# Exploring a minibinder against an ArsR-type helix-turn-helix protein

The target, an HTH ArsR-type domain-containing protein from Hyphomicrobiales: MKPKKLTDNAEAAASLLTLMGNEKRLMIMSHLLDTEMSVGAIAEKVSLSQSALSQHLARLRNEELVETRRDRQMIYYTCKSEAVRKLLGTLEGIFEDA

The starting 83-residue minibinder: SLSMEELLERVEDAARRGDEAAFDRAYEELEALVEASSPEELVAFMEKHNLTGEPSGNAAVVALFFDALASKGYEDYILPAQQ

The predicted pose of the binder on its target:
């Protein structure tokens, strides 16, 4: 199995970077990586109103970067994306070594 | 069949009563109607019923509407001013 060249995936890569290129969405994703949280819990962690947070989460869900689970009137989010894990890890390395 | 307004009222009433089965049934019907609606209809409904205001509505209901807007290409629109 040969790895795909970035030039073959440029549109998808640019889309991911555009989506992740927002301070609040980066914070949201860092909290959700391998962790399930309710909208209220996330809003508290990232200092957003629940409706503003829900708008960000809708973008992430539409691009399949987060998954949802509804339990009656509660809605929970999590991120299991390997791409997000790798990207966040790279960003952490860049800024921790700077 | 029931209007979006009537379905929203049923979802909210079921939540207040703690009636899980009624909540799930009304929510599923609301979800289907929201999916079938245009982005313009959804925005008008959200403004009329303050689904983006403070205090915000039920989290699952608010998520339903924003998810539908995002899937319809309306994820970056500017909501009308609050009433």
């Amino acid at each position: 199995m040969k790895p795909k060249k970035l030039t073959d995936n440029a549109e998808a890569a640019a889309s991911l970077l555009t989506l992740m290129g927002n301070e609040k969405r980066l914070m949201i994703m860092s909290h959700l990586l391998d962790t399930e949280m309710s909208v209220g819990a996330i809003a508290e962690k990232v200092s957003l109103s629940q409706s503003a947070l829900s708008q960000h989460l809708a973008r992430l869900r539409n691009e399949e970067l987060v998954e949802t689970r509804r339990d009656r009137q509660m809605i929970y989010y999590t991120c299991k994306s390997e791409a997000v894990r790798k990207l966040l890890g790279t960003l952490e390395g860049i800024f921790e070594d700077a | 069949s029931l209007s979006m307004e009537e379905l929203l009222e049923r979802v909210e009433d079921a939540a207040r009563r703690g009636d899980e089965a009624a909540f799930d049934r009304a929510y599923e019907e609301l979800e289907a109607l929201v999916e079938a609606s245009s982005p313009e209809e959804l925005v008008a409904f959200m403004e009329k019923h303050n689904l983006t205001g403070e205090p915000s509505g039920n989290a699952a209901v608010v998520a339903l509407f924003f998810d539908a807007l995002a899937s319809k290409g309306y994820e970056d629109y500017i909501l009308p001013a609050q009433q």

The target site has a helical part, including Ser51, Gln55 and Arg59, and a strand-and-loop part running from Arg70 through Ile75. All structures and binding effects here are computed predictions, not measurements.

Each step makes replacements in the parent, the best binder so far.

## Step 1: Alanine 60 to tyrosine, aspartate 76 to asparagine

Would this pair change how the binder holds the target?

Result: Yes, predicted binding weakens, so the parent stays.

In binder helix 4, Ala60 rests against target Arg70 and Gln73, while bulky Tyr60 touches only Gln73. Neutral Asn76 gives up a salt bridge to target Arg59. Either loss could matter.

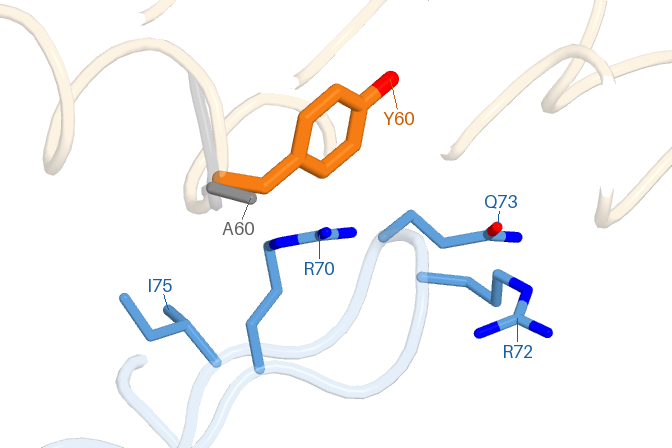
Alanine 60 to tyrosine near target Arg70 and Gln73, with the old side chain gray, the new orange and target residues blue. These views use one predicted model apiece and draw its polar contacts as dashes; only those that persist from model to model count as bonds in the text.

## Step 2: Aspartate 24 to glycine, alanine 70 to glycine

What do you predict for target engagement?

Result: Probably far weaker engagement, and neither glycine is kept.

The parent's Asp24 pairs with target Arg70, and its Ala70 meets target Ala58 and Asn62. The variant cannot be placed reliably, but glycine removes those side chains and may destabilize both binder helices.

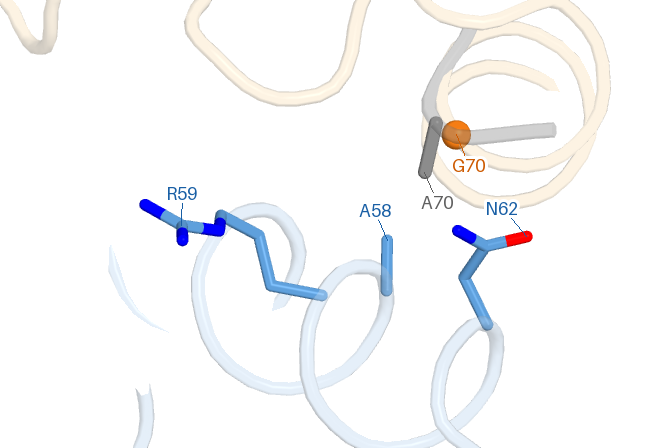
Alanine 70 to glycine near target Ala58, Arg59 and Asn62.

## Step 3: Glutamate 20 to aspartate, glutamate 75 to histidine, glutamine 82 to glutamate

If we introduce these three, does binding go down?

Result: No, predicted binding goes up, and all three carry forward.

Binder Asp20 keeps the salt bridge to target Arg72, His75 still leans on target Arg59, and position 82 still lacks a steady partner. Binder Asn58 gains a hydrogen bond to the target's Gln73 backbone, but other contacts disappear, leaving the improvement unexplained.

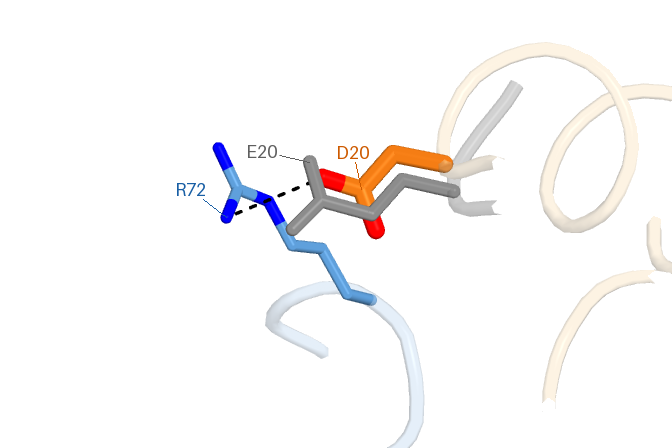
Glutamate 20 to aspartate beside target Arg72.

## Step 4: Glutamate 28 to aspartate, phenylalanine 66 to leucine

Could these replacements cost the binder some grip?

Result: Yes, the modelled grip loosens greatly, and both are dropped.

Binder Phe66 spans target Ser51, Ser54 and Gln55, whereas leucine reaches only Ser54. The salt bridge to target Arg59 also goes. Binder position 28 has no steady contact either way, making the lost ring the likelier cause.

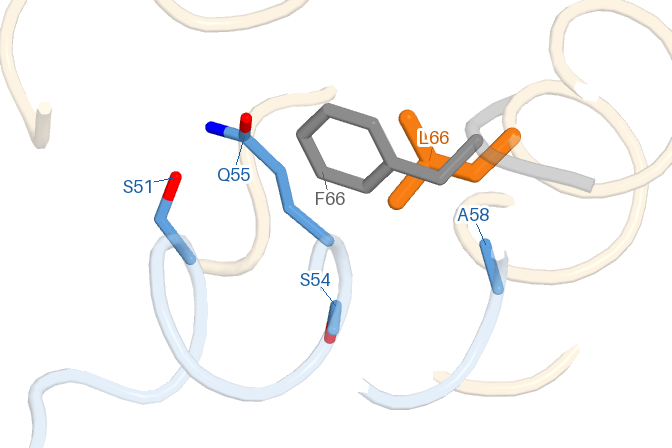
Phenylalanine 66 to leucine near target Ser51, Ser54 and Gln55.

## Step 5: Alanine 59 to proline

Is the Pro59 variant an improvement over the parent?

Result: No, predicted binding is on par, so alanine stays.

Either residue touches target Val39 from binder helix 4. Binder Asn58 loses its hydrogen bond to the target's Gln73 backbone, at no apparent net cost.

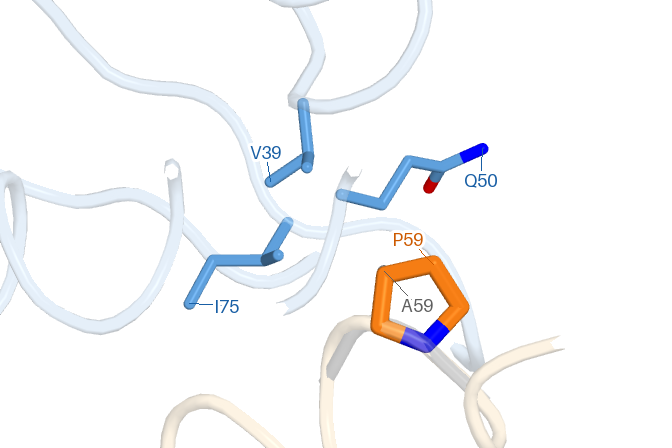
Alanine 59 to proline near target Val39, Gln50 and Ile75.

## Step 6: Phenylalanine 23 to leucine, isoleucine 78 to leucine

Would this variant bind any differently from the parent?

Result: No, the prediction is essentially unchanged, and the parent stands.

Binder Leu23 keeps target Arg72 but loses Gln73. Binder Leu78 retains a backbone hydrogen bond to target Gln55 and adds packing there. These and other shifts may cancel out.

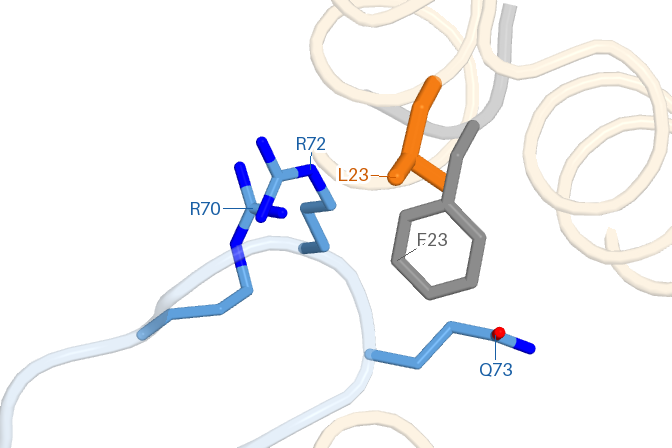
Phenylalanine 23 to leucine near target Arg70, Arg72 and Gln73.

## Step 7: Aspartate 24 to glutamate, asparagine 58 to serine

What consequence do you expect for engagement?

Result: Probably stronger engagement, making this the new parent.

Binder Glu24 preserves the salt bridge to target Arg70. Ser58 nestles against target Gln73, whose backbone now hydrogen-bonds to the backbones of binder Ala59 and Ala60 instead of to Asn58. The smaller serine may let the chains meet, though neither replacement is tested alone.

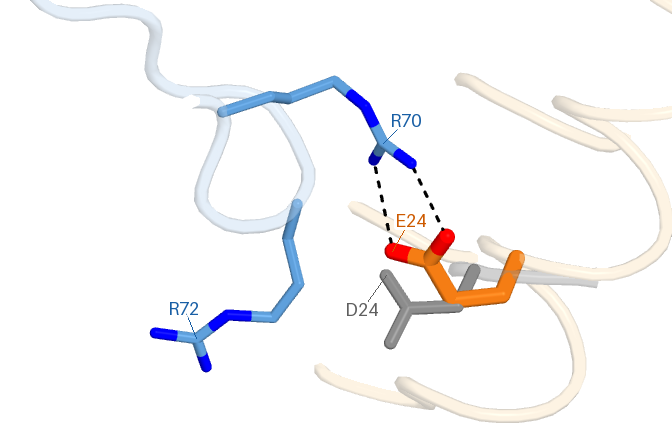
Aspartate 24 to glutamate near target Arg70 and Arg72.

## Step 8: Alanine 59 to proline

If we put proline into this parent, does binding drop?

Result: No, computed binding rises, and Pro59 is kept.

Lacking a backbone NH, proline gives up alanine's hydrogen bond with target Gln73, but it contacts target Met74. The backbones of binder Gly53 and Tyr77 gain hydrogen bonds to target Ser51 and Gln55, respectively. The same replacement is neutral in step 5, so its benefit appears to depend on Glu24, Ser58 or both.

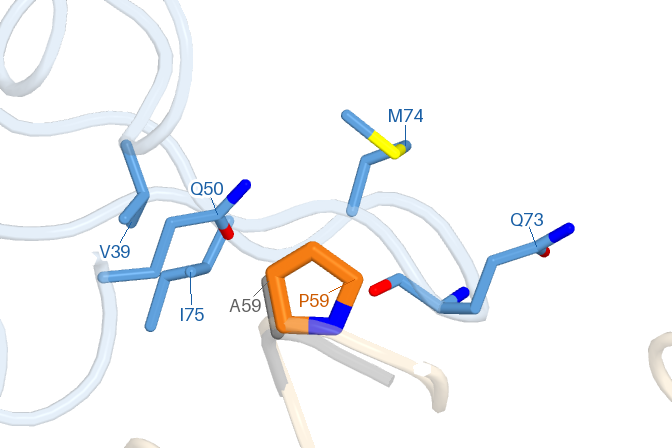
Alanine 59 to proline near target Val39, Gln73 and Met74.

## Step 9: Tyrosine 77 to phenylalanine, glutamate 82 to aspartate

Could this pair loosen the binder's grip?

Result: No, the predicted grip stays as before, as does the parent.

Binder position 77 bonds to target Gln55 through its backbone, which needs no tyrosine hydroxyl. Either acid at position 82 only grazes target Ser49 and Ala52.

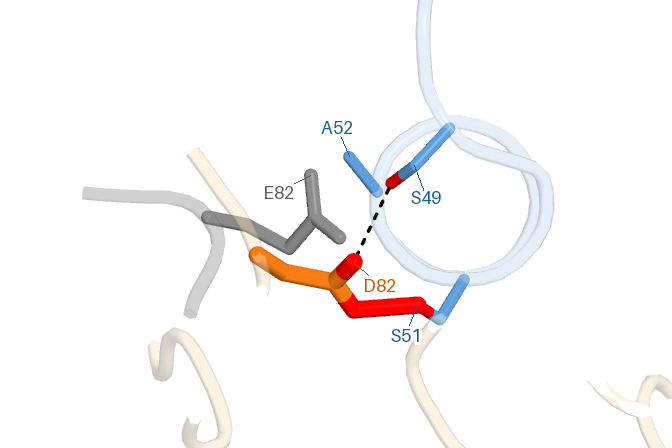
Glutamate 82 to aspartate near target Ser49, Ser51 and Ala52.

## Step 10: Alanine 60 to valine, phenylalanine 66 to leucine, glutamate 82 to glutamine

Does this variant improve on the parent?

Result: No, it is a large predicted setback and is discarded.

No dependable bound arrangement emerges. Branched valine may crowd the spot where binder Ala60 meets target Arg70 and Gln73, while leucine removes the ring lying along the target helix. The parent's Glu82 makes little contact to lose.

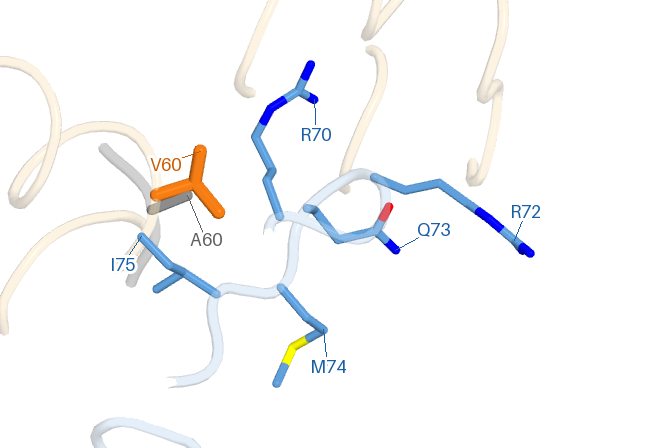
Alanine 60 to valine near target Arg70, Gln73 and Met74.

## Step 11: Phenylalanine 23 to leucine, alanine 60 to threonine

Would Leu23 with Thr60 alter binding?

Result: Yes, expected binding is much weaker, so neither stays.

Binder Thr60 adds contact with target Met74, but Leu23 loses target Gln73, and binder Gly53 loses its bond to target Ser51. Leu23 is tolerated in step 6, which casts suspicion on threonine, although the background differs.

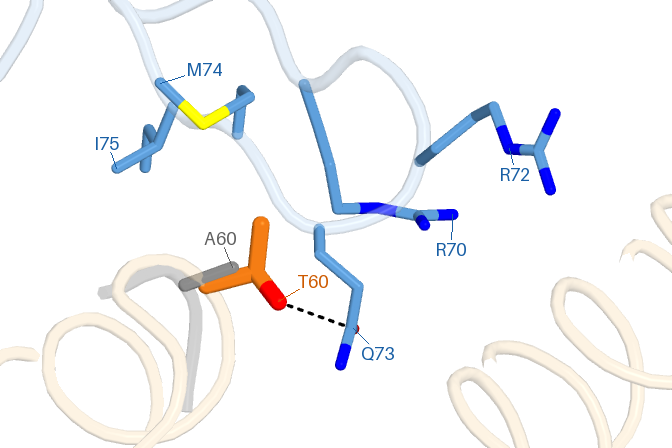
Alanine 60 to threonine near target Arg70, Gln73 and Met74.

## Step 12: Aspartate 20 to glutamine, leucine 51 to tryptophan, serine 58 to lysine

How do you expect engagement to respond?

Result: It probably weakens sharply, and the parent remains.

The variant's placement is too uncertain to read contacts from. Gln20 removes the charge that pairs with target Arg72, Lys58 brings positive charge near that same loop, and Trp51 adds bulk where leucine only brushes target Ser51. Any could contribute.

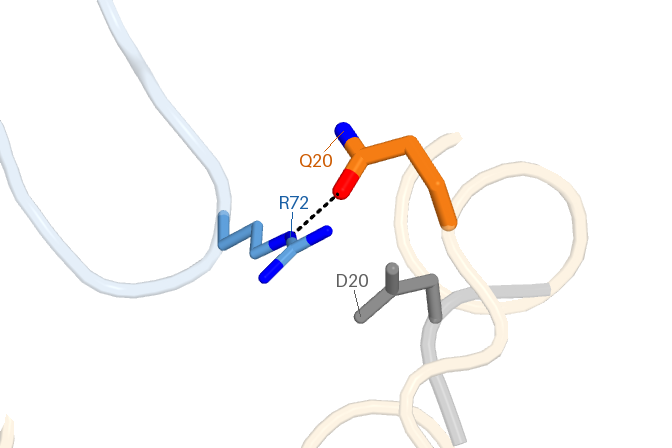
Aspartate 20 to glutamine beside target Arg72.

## Step 13: Proline 59 to threonine

If we introduce threonine here, does binding go down?

Result: Yes, predicted binding drops steeply, so proline stays.

Binder Thr59 restores the backbone hydrogen bond with target Gln73 and trades target Met74 for Val39. The regained bond evidently does not compensate, perhaps because proline's rigidity or its Met74 contact matters more in this parent.

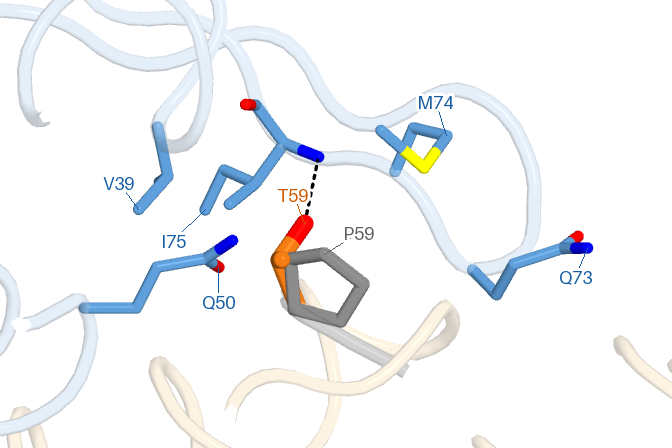
Proline 59 to threonine near target Val39, Gln73 and Met74.

## Step 14: Phenylalanine 66 to leucine, aspartate 76 to glycine, leucine 79 to alanine

Could these three cost the binder some grip?

Result: Yes, the computed grip loosens severely, and none is kept.

With no trustworthy model of this complex, we can only infer why. The binder gives up its ring against the target helix, its acid facing target Arg59, and a leucine that skims target Ala52 and Gln55.

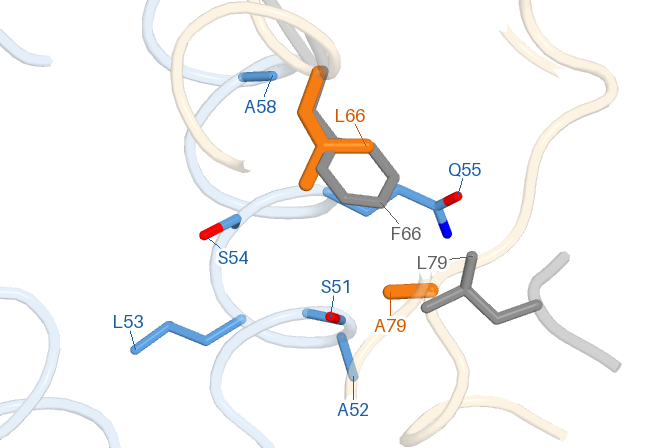
Phenylalanine 66 to leucine and leucine 79 to alanine, overlaid on the parent's pose near target Ser51, Ala52, Ser54 and Gln55.

## Step 15: Tyrosine 27 to methionine, serine 58 to asparagine, histidine 75 to glutamate

Is this combination an improvement?

Result: No, its predicted binding falls far behind, and the parent stands.

Binder Met27 still meets target Arg70, but Asn58 and Glu75 scarcely reach target Gln73 and Arg59, respectively. The salt bridge to target Arg72 and packing against target Met74 also vanish, suggesting a disturbance beyond the replaced positions.

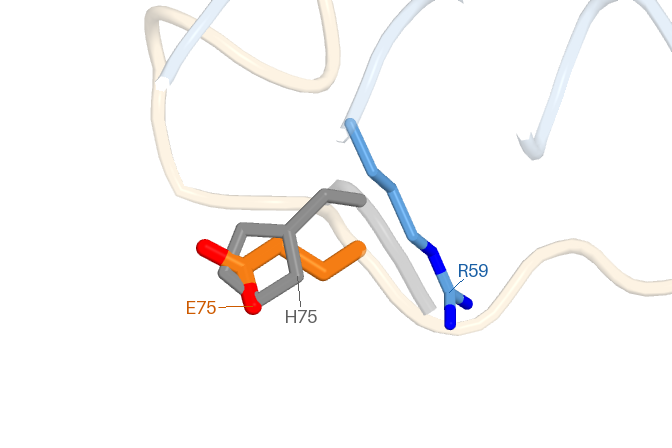
Histidine 75 to glutamate beside target Arg59.

## Step 16: Phenylalanine 23 to aspartate

Would the Asp23 variant bind any differently?

Result: Yes, more weakly by prediction, so phenylalanine stays.

Binder Asp23 gains a salt bridge to target Arg70 but loses target Gln73, and packing elsewhere against target Met74 and Ser51 disappears. Binder Glu24 already pairs with that arginine, so another acid may add less than the ring provides.

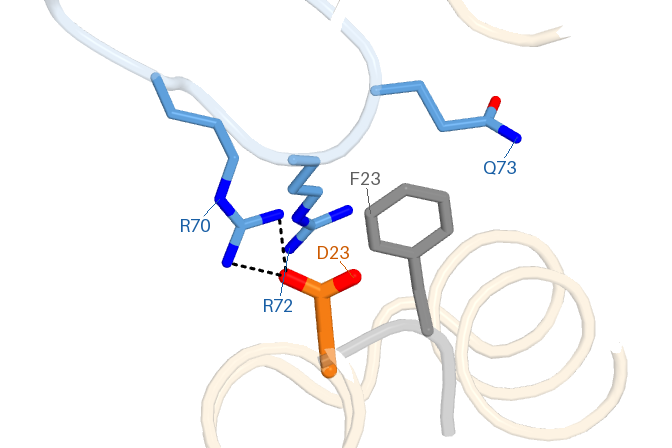
Phenylalanine 23 to aspartate near target Arg70, Arg72 and Gln73.

## Step 17: Histidine 75 to glutamate

What do you predict for Glu75 alone?

Result: Probably no change in engagement, and the parent is retained.

Both side chains lie against target Arg59, and a backbone hydrogen bond to target Gln55 shifts from binder Tyr77 to Glu75. The loss in step 15 therefore likely involves Met27, Asn58 or both.

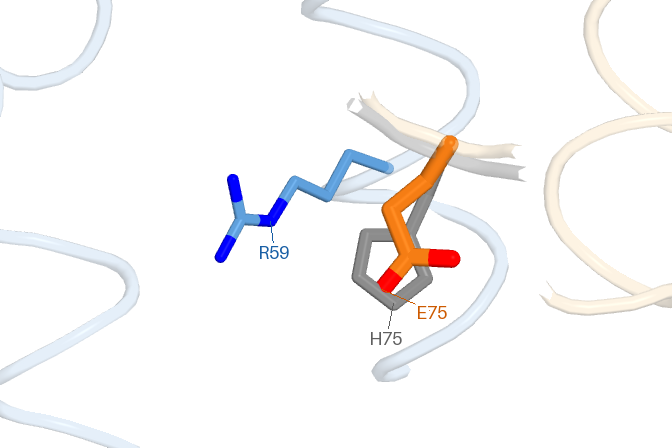
Histidine 75 to glutamate beside target Arg59.

## The overall best design

The design from step 8 is predicted to bind far better than the start. It carries Asp20, Glu24, Ser58, Pro59, His75 and Glu82.

Its sequence: SLSMEELLERVEDAARRGDDAAFERAYEELEALVEASSPEELVAFMEKHNLTGEPSGSPAVVALFFDALASKGYHDYILPAEQ

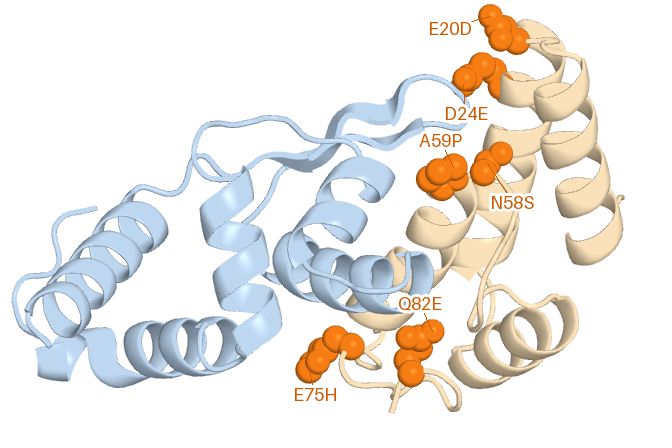
The whole final complex, with the target pale blue, the binder pale orange and side chains that differ from the start as orange spheres.

## What this target wants

The predictions favor acids at binder positions 20, 24, 67 and 76, facing target Arg72, Arg70, Arg61 and Arg59, respectively. They also favor aromatic packing, with binder Phe23 and Tyr27 against the target's strand and loop, and Phe66 along its helix. Near target Gln73 and Met74, the preferred binder residues are compact: Ser58, Pro59 and Ala60, with proline's benefit depending on the surrounding sequence.

Binder positions 75, 77 and 82 tolerate some variation. The predictions argue against aspartate at 23 and threonine at 59. On evidence from combined replacements only, they also disfavor larger side chains at 60, leucine at 66, glycines in the contacting helices, and removing the acids that pair with the target's arginines.